# Nanobody mutations against a DUF4272 domain-containing protein

The target was the DUF4272 domain-containing protein from Halopseudomonas gallaeciensis.

Target sequence: MEQEDDFELKPRDSAATSQRVLALLAVIGRVHEDPPERVTSWVRENSIAKYFSNEESKYFFKTEITFQEKQNFSWRAESVVSLIWALGGLEEFPNLDEQFDIYATELVVRAINDPEKFLLNARLRPFEEIEEKESDMHHQHWKIRDAQLFQKTMPDELDPGIVYERRYALSWLVGYGECWDDVPTDT

Starting nanobody, numbered sequentially: QVKLEESGGGLVQAGGSLRLSCAASGRTFSLEIMGWFRQTPGKERELVAAIWLDDGRTHYADSVKGRFTISRDNAKSTVYLQMNSLKPEDTAVYYCAAFPIRSSDSYWGPGTQVTVSS

Predicted structure:
């Protein structure tokens, strides 16, 4: 199959990546706060809403969010793992069998406490490292799909949700999708 | 949580066509992939066709490519399998399956018999 997207990919830069982290922190925070007064104030005070995708904007400003929306957006914490690793906030990419506590990282704490400084200091790892990690995560995602569709034993070292979310963010970062809502999830 | 129900099976002559339907109900928003599997007695269940519900990409087993088409109606949470140029070898129980995002779970319908007479 010809891979048309490989020839037209425009990797996201450090500014886009840090803006994406702030947007994700906001939508994750919305999951955990009802009513969402603190996170809404944080978003307004720091002008975060302009970084939302269309689906994130619809979700964030609803009066009531559904159980499925809570699940979907809480899982985005694993997308943040890939992005903060790419921004140098983690020396090593965490294991794929256990969810990571992003709030235990200094980079996320700084992003929450001083979003402007976080944006200004954002710096991606060398692109070849990011591209290699995306390729690896795409392969891990394929292993899970292969096991599901061909009824093989599911790999014990891979959590399907972790792999899905971390691959999603890496694929976005290397340039797949016109926007965050359109990242392809096939394998 | 997700219930799948197939319809459209039956008896057909070789060279004929059938259209299977699979209606999903329950928490269908969480589904990523739906597909059709088939099984003959004494053999393992095999993948026939799959469709990714977000973008409509498809996969087909080599034995059915060019003859079968999987499609979806996301508004009705339904997938279809159009089976053309049927052969006696296509005789099997056909199962609809669904696979949620971020999960190793799978949901299965009760199956529908397709019998192709020579």
């Amino acid at each position: 199959m010809e891979q048309e997207d490989d020839f037209e990919l425009k990797p996201r830069d450090s500014a886009a990546t840090s803006q994406r982290v702030l947007a994700l922190l906001a939508v994750i925070g919305r999951v955990h706060e009802d009513p969402p007064e603190r996170v809404t104030s944080w978003v307004r005070e720091n002008s975060i809403a302009k970084y939302f995708s269309n689906e994130e904007s619809k979700y964030f400003f609803k009066t009531e969010i559904t159980f499925q929306e809570k699940q979907n957006f809480s899982w985005r914490a694993e997308s943040v793992v890939s992005l903060i690793w790419a921004l140098g906030g983690l020396e090593e990419f965490p294991n794929l069998d256990e969810q990571f506590d992003i709030y235990a990282t200094e980079l996320v704490v700084r992003a929450i406490n001083d979003p402007e400084k976080f944006l200004l200091n954002a710096r991606l790892r060398p692109f070849e490292e990011i591209e290699e990690k995306e390729s690896d995560m795409h392969h891990q995602h394929w292993k899970i799909r292969d096991a599901q569709l061909f009824q093989k034993t599911m790999p014990d070292e891979l959590d399907p949700g972790i792999v899905y979310e971390r691959r999603y963010a890496l694929s976005w970062l290397v340039g797949y999708g016109e926007c965050w809502d359109d990242v392809p999830t096939d394998t | 949580q997700v219930k799948l129900e197939e319809s459209g099976g039956g008896l057909v002559q070789a060279g004929g066509s059938l259209r299977l339907s699979c209606a999903a109900s329950g928490r269908t928003f969480s589904l990523e992939i739906m597909g059709w599997f088939r099984q003959t007695p004494g053999k393992e269940r095999e993948l026939v066709a799959a469709i990714w519900l977000d973008d409509g990409r498809t996969h087909y087993a080599d034995s059915v490519k060019g003859r079968f088409t999987i499609s979806r109606d996301n508004a009705k949470s339904t997938v279809y399998l159009q089976m053309n140029s049927l052969k006696p070898e296509d005789t099997a129980v056909y199962y609809c399956a669904a696979f949620p995002i971020r999960s190793s779970d799978s949901y299965w319908g009760p199956g529908t018999q397709v019998t192709v007479s020579s």

All structures and binding outcomes here were predicted by computation, and none came from an assay.

## CDR3 and its neighbouring loops

Step 1, F99→R in CDR3, was predicted to diminish binding sharply. F99 had rested against target Q148 and L149, and the variant could not be placed reliably. Exchanging a ring for a charge may have removed useful nonpolar packing in this setting.

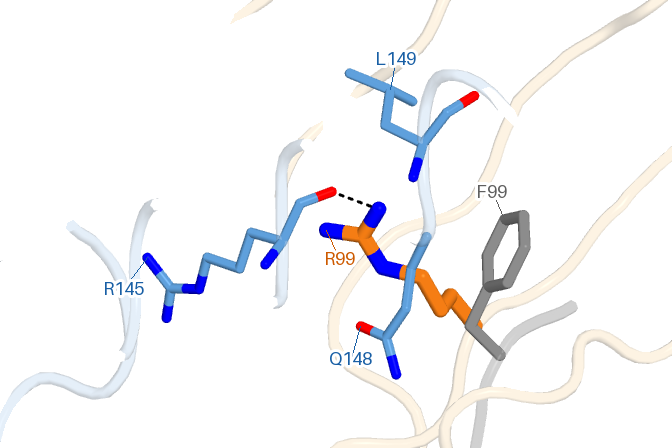
F99→R near target R145, Q148 and L149, with the old side chain gray, the new one orange and target residues blue. Dashes in these pictures mark polar contacts in a single prediction; the discussion ignores those that don't recur across predictions.

In step 2, R57→I in CDR2 and S103→G in CDR3 underperformed in silico. I57 still touched target D186 but could not keep arginine's salt bridge, while G103 lost the backbone hydrogen bond to target Q148. Binder R102 also lost contacts, so the cause was unresolved.

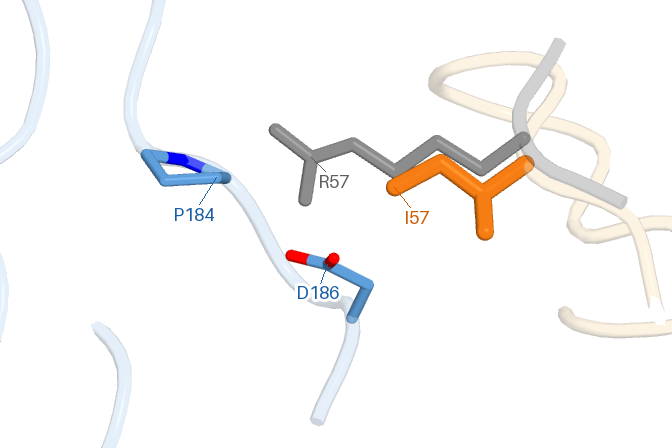
R57→I beside target P184 and D186.

Step 3, S103→W, was predicted to destabilize the complex severely. The serine had hydrogen-bonded through its backbone to target Q148. No dependable pose emerged with tryptophan, possibly because the ring was too bulky.

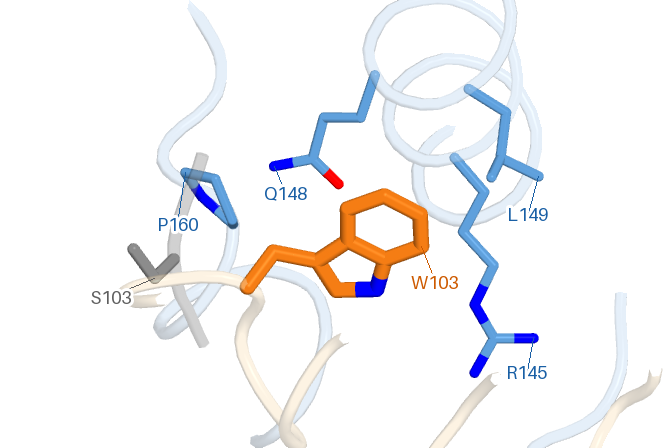
S103→W with target R145, Q148, L149 and P160.

With R57→E and R102→Y in step 4, the modelled interface improved, and both entered the baseline. Y102 replaced arginine's salt bridge to target E165 with a hydrogen bond, kept the packing on W75 and G161, and reached Q71. A ring with a polar tip plausibly suited this partly aromatic, partly polar helical surface. E57 traded its salt bridge with target D186 for a seemingly unfavorable like-charge approach, but neither mutation was tested alone.

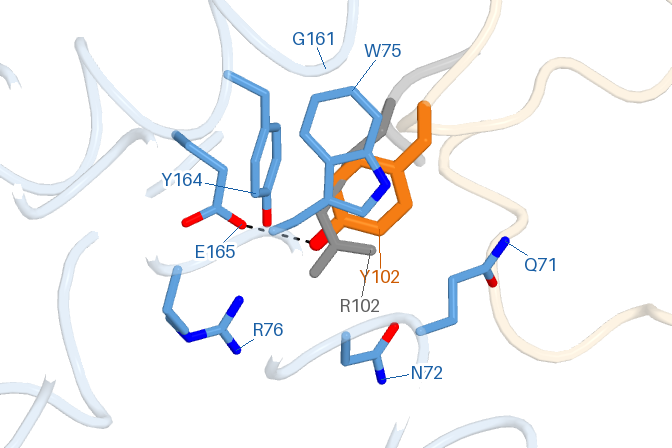
R102→Y among target Q71, N72, W75, R76, G161, Y164 and E165.

Step 5 combined E32→A in CDR1 with F99→R and I101→L for a predicted gain, and became the baseline. A32 gave up a salt bridge to target R145 and a hydrogen bond to H141, and binder I33 shifted from R145 onto Q148, L149 and F150. R99 hydrogen-bonded to the backbone of target Q148 and lay against Q148 and F150, while L101 kept isoleucine's contact with target Y164.

The contrast with step 1 suggested that R99 depended on its surroundings. In the new baseline, binder D55 and E57 paired with target R145, perhaps helped by the removal of E32.

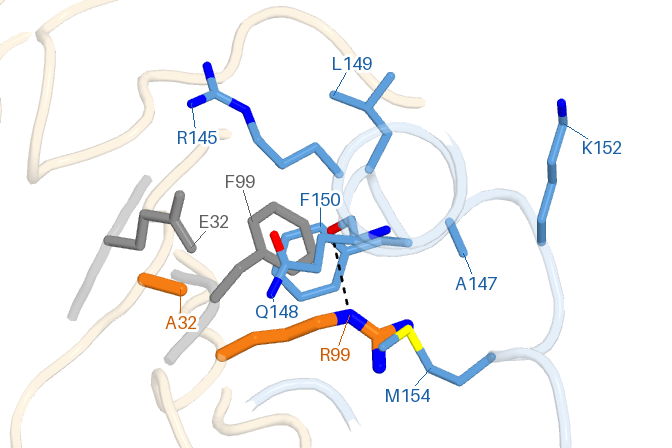
F99→R and E32→A around target R145, A147, Q148, L149, F150, K152 and M154.

## CDR2 and target R145

Step 6, W52→D, left predicted binding essentially unchanged and was not kept. The tryptophan had covered target R145 and L149 and hydrogen-bonded to Q148. Aspartate retained only R145, now through a salt bridge, which may have offset the lost packing.

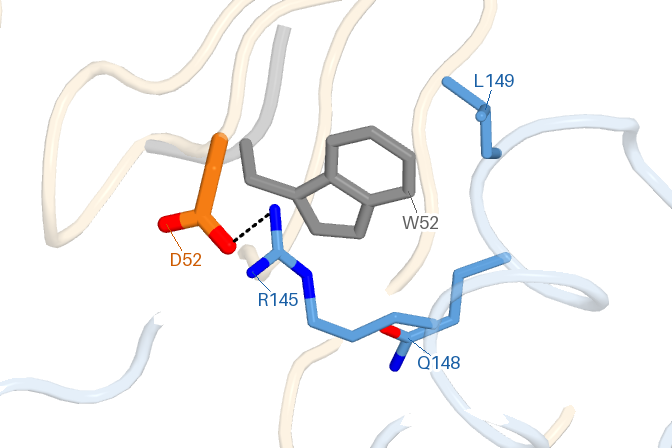
W52→D next to target R145, Q148 and L149.

D54→S, D55→H and S103→L brought a large predicted loss in step 7. D54 had hydrogen-bonded to target T185, and D55 had bridged to R145 while bonding to the D186 backbone. S103 had only grazed target P160. Without a reliable pose, the loss of the acids could not be separated from the added bulk in CDR3.

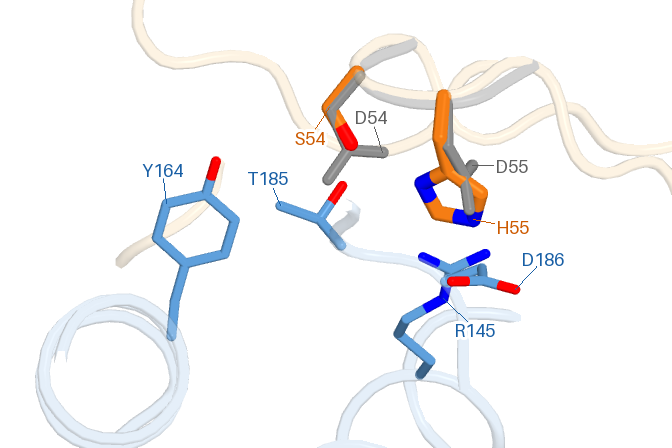
D55→H and D54→S, overlaid on the earlier pose, with target R145, Y164, T185 and D186.

The modelled interface deteriorated badly in step 8, with D55→E and E57→W. E55 kept its charge but contacted target T185 instead of R145 and D186, and W57 found no lasting partner. The salt bridges from these positions to R145 vanished, as did packing on target F150. Aspartate's shorter reach may have mattered, though W57 confounded the comparison.

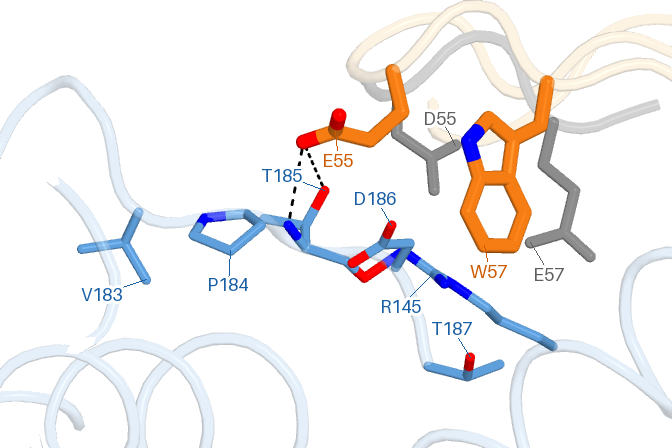
D55→E and E57→W beside target R145 and V183 through T187.

Step 9, I33→P and D55→L, underperformed by a wide margin in silico and yielded no trustworthy pose. Leucine could not reproduce the polar bonds from D55 to target R145 and D186. Proline may also have distorted CDR1 where I33 had met target Q148, L149 and F150.

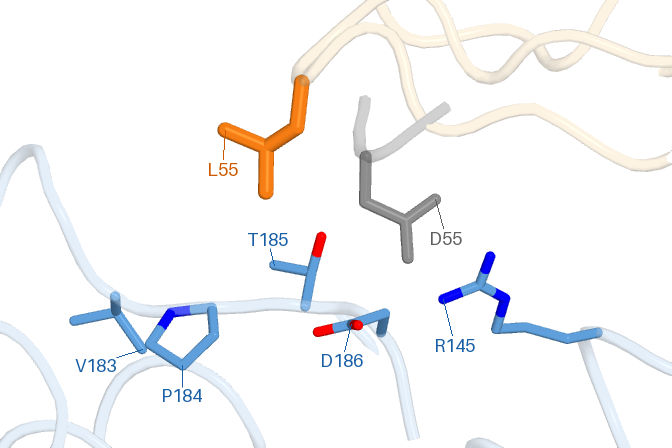
D55→L near target R145 and V183 through D186.

## CDR3 and CDR1 against the helices

In step 10, R99→Y and L101→R were predicted to diminish binding greatly. Y99 kept the bond to the target Q148 backbone but lost F150, and R101 still lay against target Y164. Farther away, binder S30 lost its hydrogen bonds to target Q68, Q71 and N72. Moving the positive charge may have shifted the whole nanobody, since the local changes looked modest.

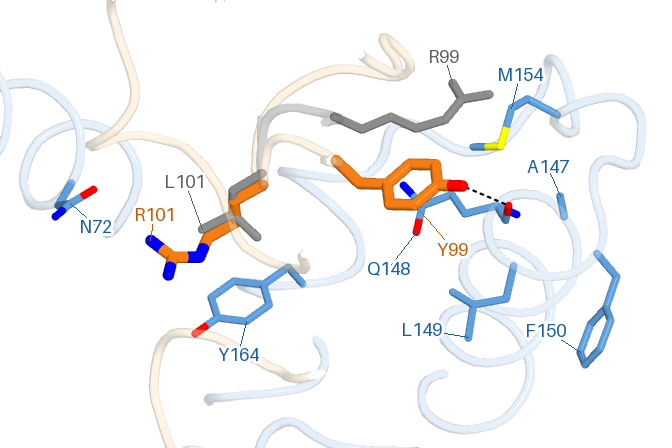
R99→Y and L101→R with target N72, A147 through F150, M154 and Y164.

Step 11 introduced S30→R, Y102→A and S104→N, and the predicted loss was large. R30 merely brushed target Q71 and N72, where serine had made hydrogen bonds. A102 no longer engaged the surface around target W75, G161 and E165. N104 gained a bond to the target M154 backbone, which apparently could not compensate.

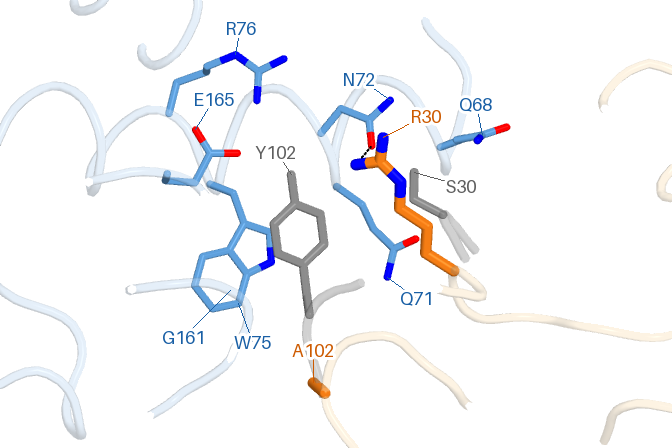
Y102→A and S30→R facing target Q68, Q71, N72, W75, R76, G161 and E165.

## The loops around target R145 to F150

D55→K and E57→R, in step 12, were predicted to destabilize the complex strongly. Both acids had paired with target R145, so the reversed charges probably repelled it, and no credible pose remained. R57 had been accommodated in the starting design, but alongside D55 and paired with target D186.

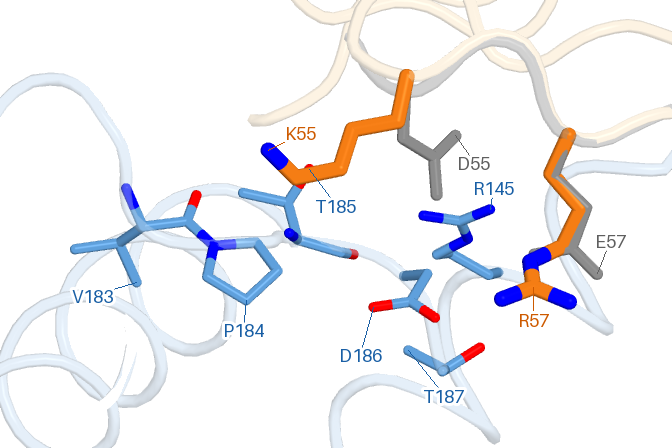
D55→K and E57→R, overlaid on the earlier pose, with target R145 and V183 through T187.

Step 13, D54→Y, D55→P and R99→K, fell far below the baseline in silico, with no reliable placement. The CDR2 mutations removed the acids that had engaged target T185, R145 and D186. Lysine kept the charge at 99 but lacked the flat guanidinium group of the arginine that had met target Q148 and F150. Its own effect could not be isolated.

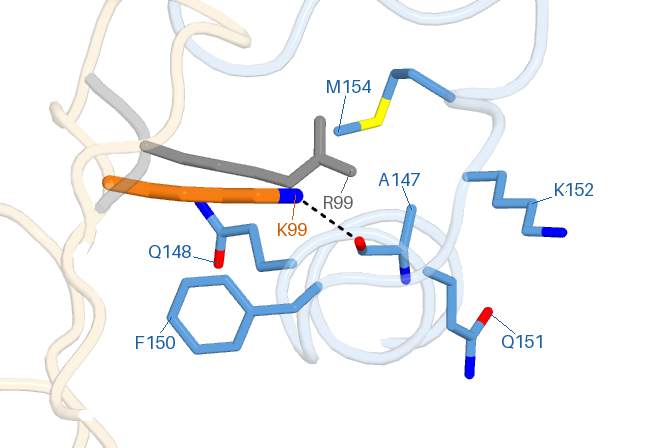
R99→K near target A147, Q148, F150, Q151, K152 and M154.

With I33→F, A50→S and S106→N in step 14, the modelled interface deteriorated severely, leaving the pose uncertain. I33 had fitted against target Q148 through F150, whereas A50 and S106 had only skimmed target L149 and F150, respectively. All the replacements were larger, so crowding was a plausible cause.

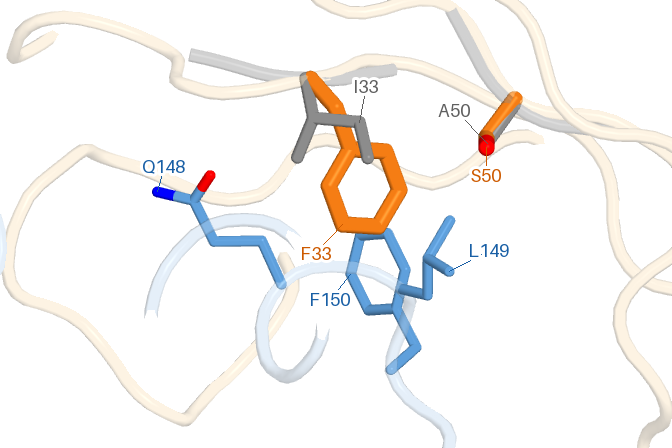
I33→F and A50→S, overlaid on the earlier pose, with target Q148, L149 and F150.

Step 15, P100→G in CDR3, was predicted to boost binding and was kept. Both residues made only glancing contact with target Q148, so direct contacts did not explain the gain. Glycine may have let the loop settle differently: binder R99 gained a bond to the target A147 backbone, and framework L47 reached target F150. Some contacts disappeared, including the bond from binder S30 to target Q68.

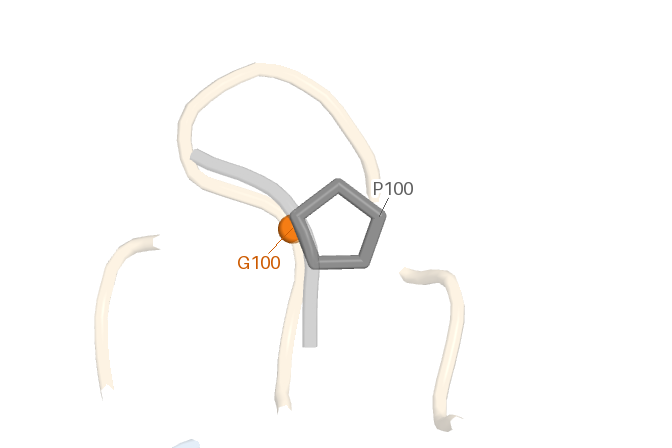
P100→G, with no target residue close enough to be drawn.

## The resulting interface

The best design carried E32→A, R57→E, F99→R, P100→G, I101→L and R102→Y. It far outperformed the starting nanobody in silico, and its interface was modelled with confidence.

Final sequence: QVKLEESGGGLVQAGGSLRLSCAASGRTFSLAIMGWFRQTPGKERELVAAIWLDDGETHYADSVKGRFTISRDNAKSTVYLQMNSLKPEDTAVYYCAARGLYSSDSYWGPGTQVTVSS

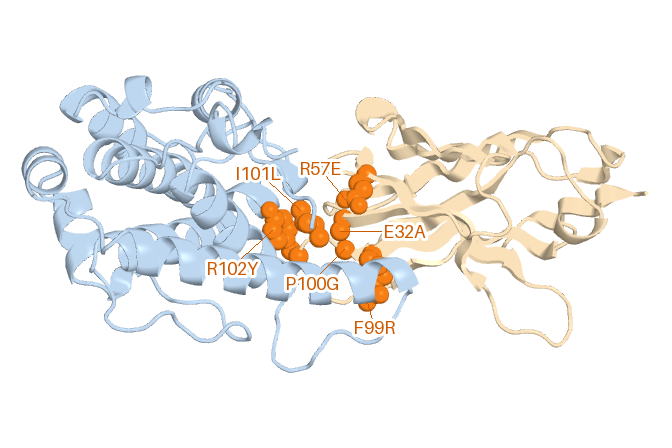
The whole final complex, with the target pale blue, the binder pale orange and side chains that differ from the start as orange spheres.

## What the predictions favored

In CDR3, the predictions favored tyrosine at 102, covering target W75 and G161 and hydrogen-bonding to R76 and E165. They also favored leucine at 101 against target Y164, and arginine at 99 bonding to the backbone of target A147 and K152, although that arginine fared poorly in the starting context. Flexible glycine at 100 was the only gain traced to a single mutation.

In CDR2, the preferred arrangement put acids at 55 and 57 opposite target R145, with D54 bonded to target T185. Position 52 accepted tryptophan or aspartate. Elsewhere, small polar S30 met target Q71 and N72, while hydrophobic I33, F37 and L47 covered the target's Q148 to Q151 stretch.

The predictions argued against bulk at 103, added bulk around 33, shrinking Y102 and reversing the CDR2 charges. Every variant that replaced D55 also suffered a large predicted loss. Apart from S103→W, these warnings came from combined mutations, so they applied more firmly to regions than to individual residues.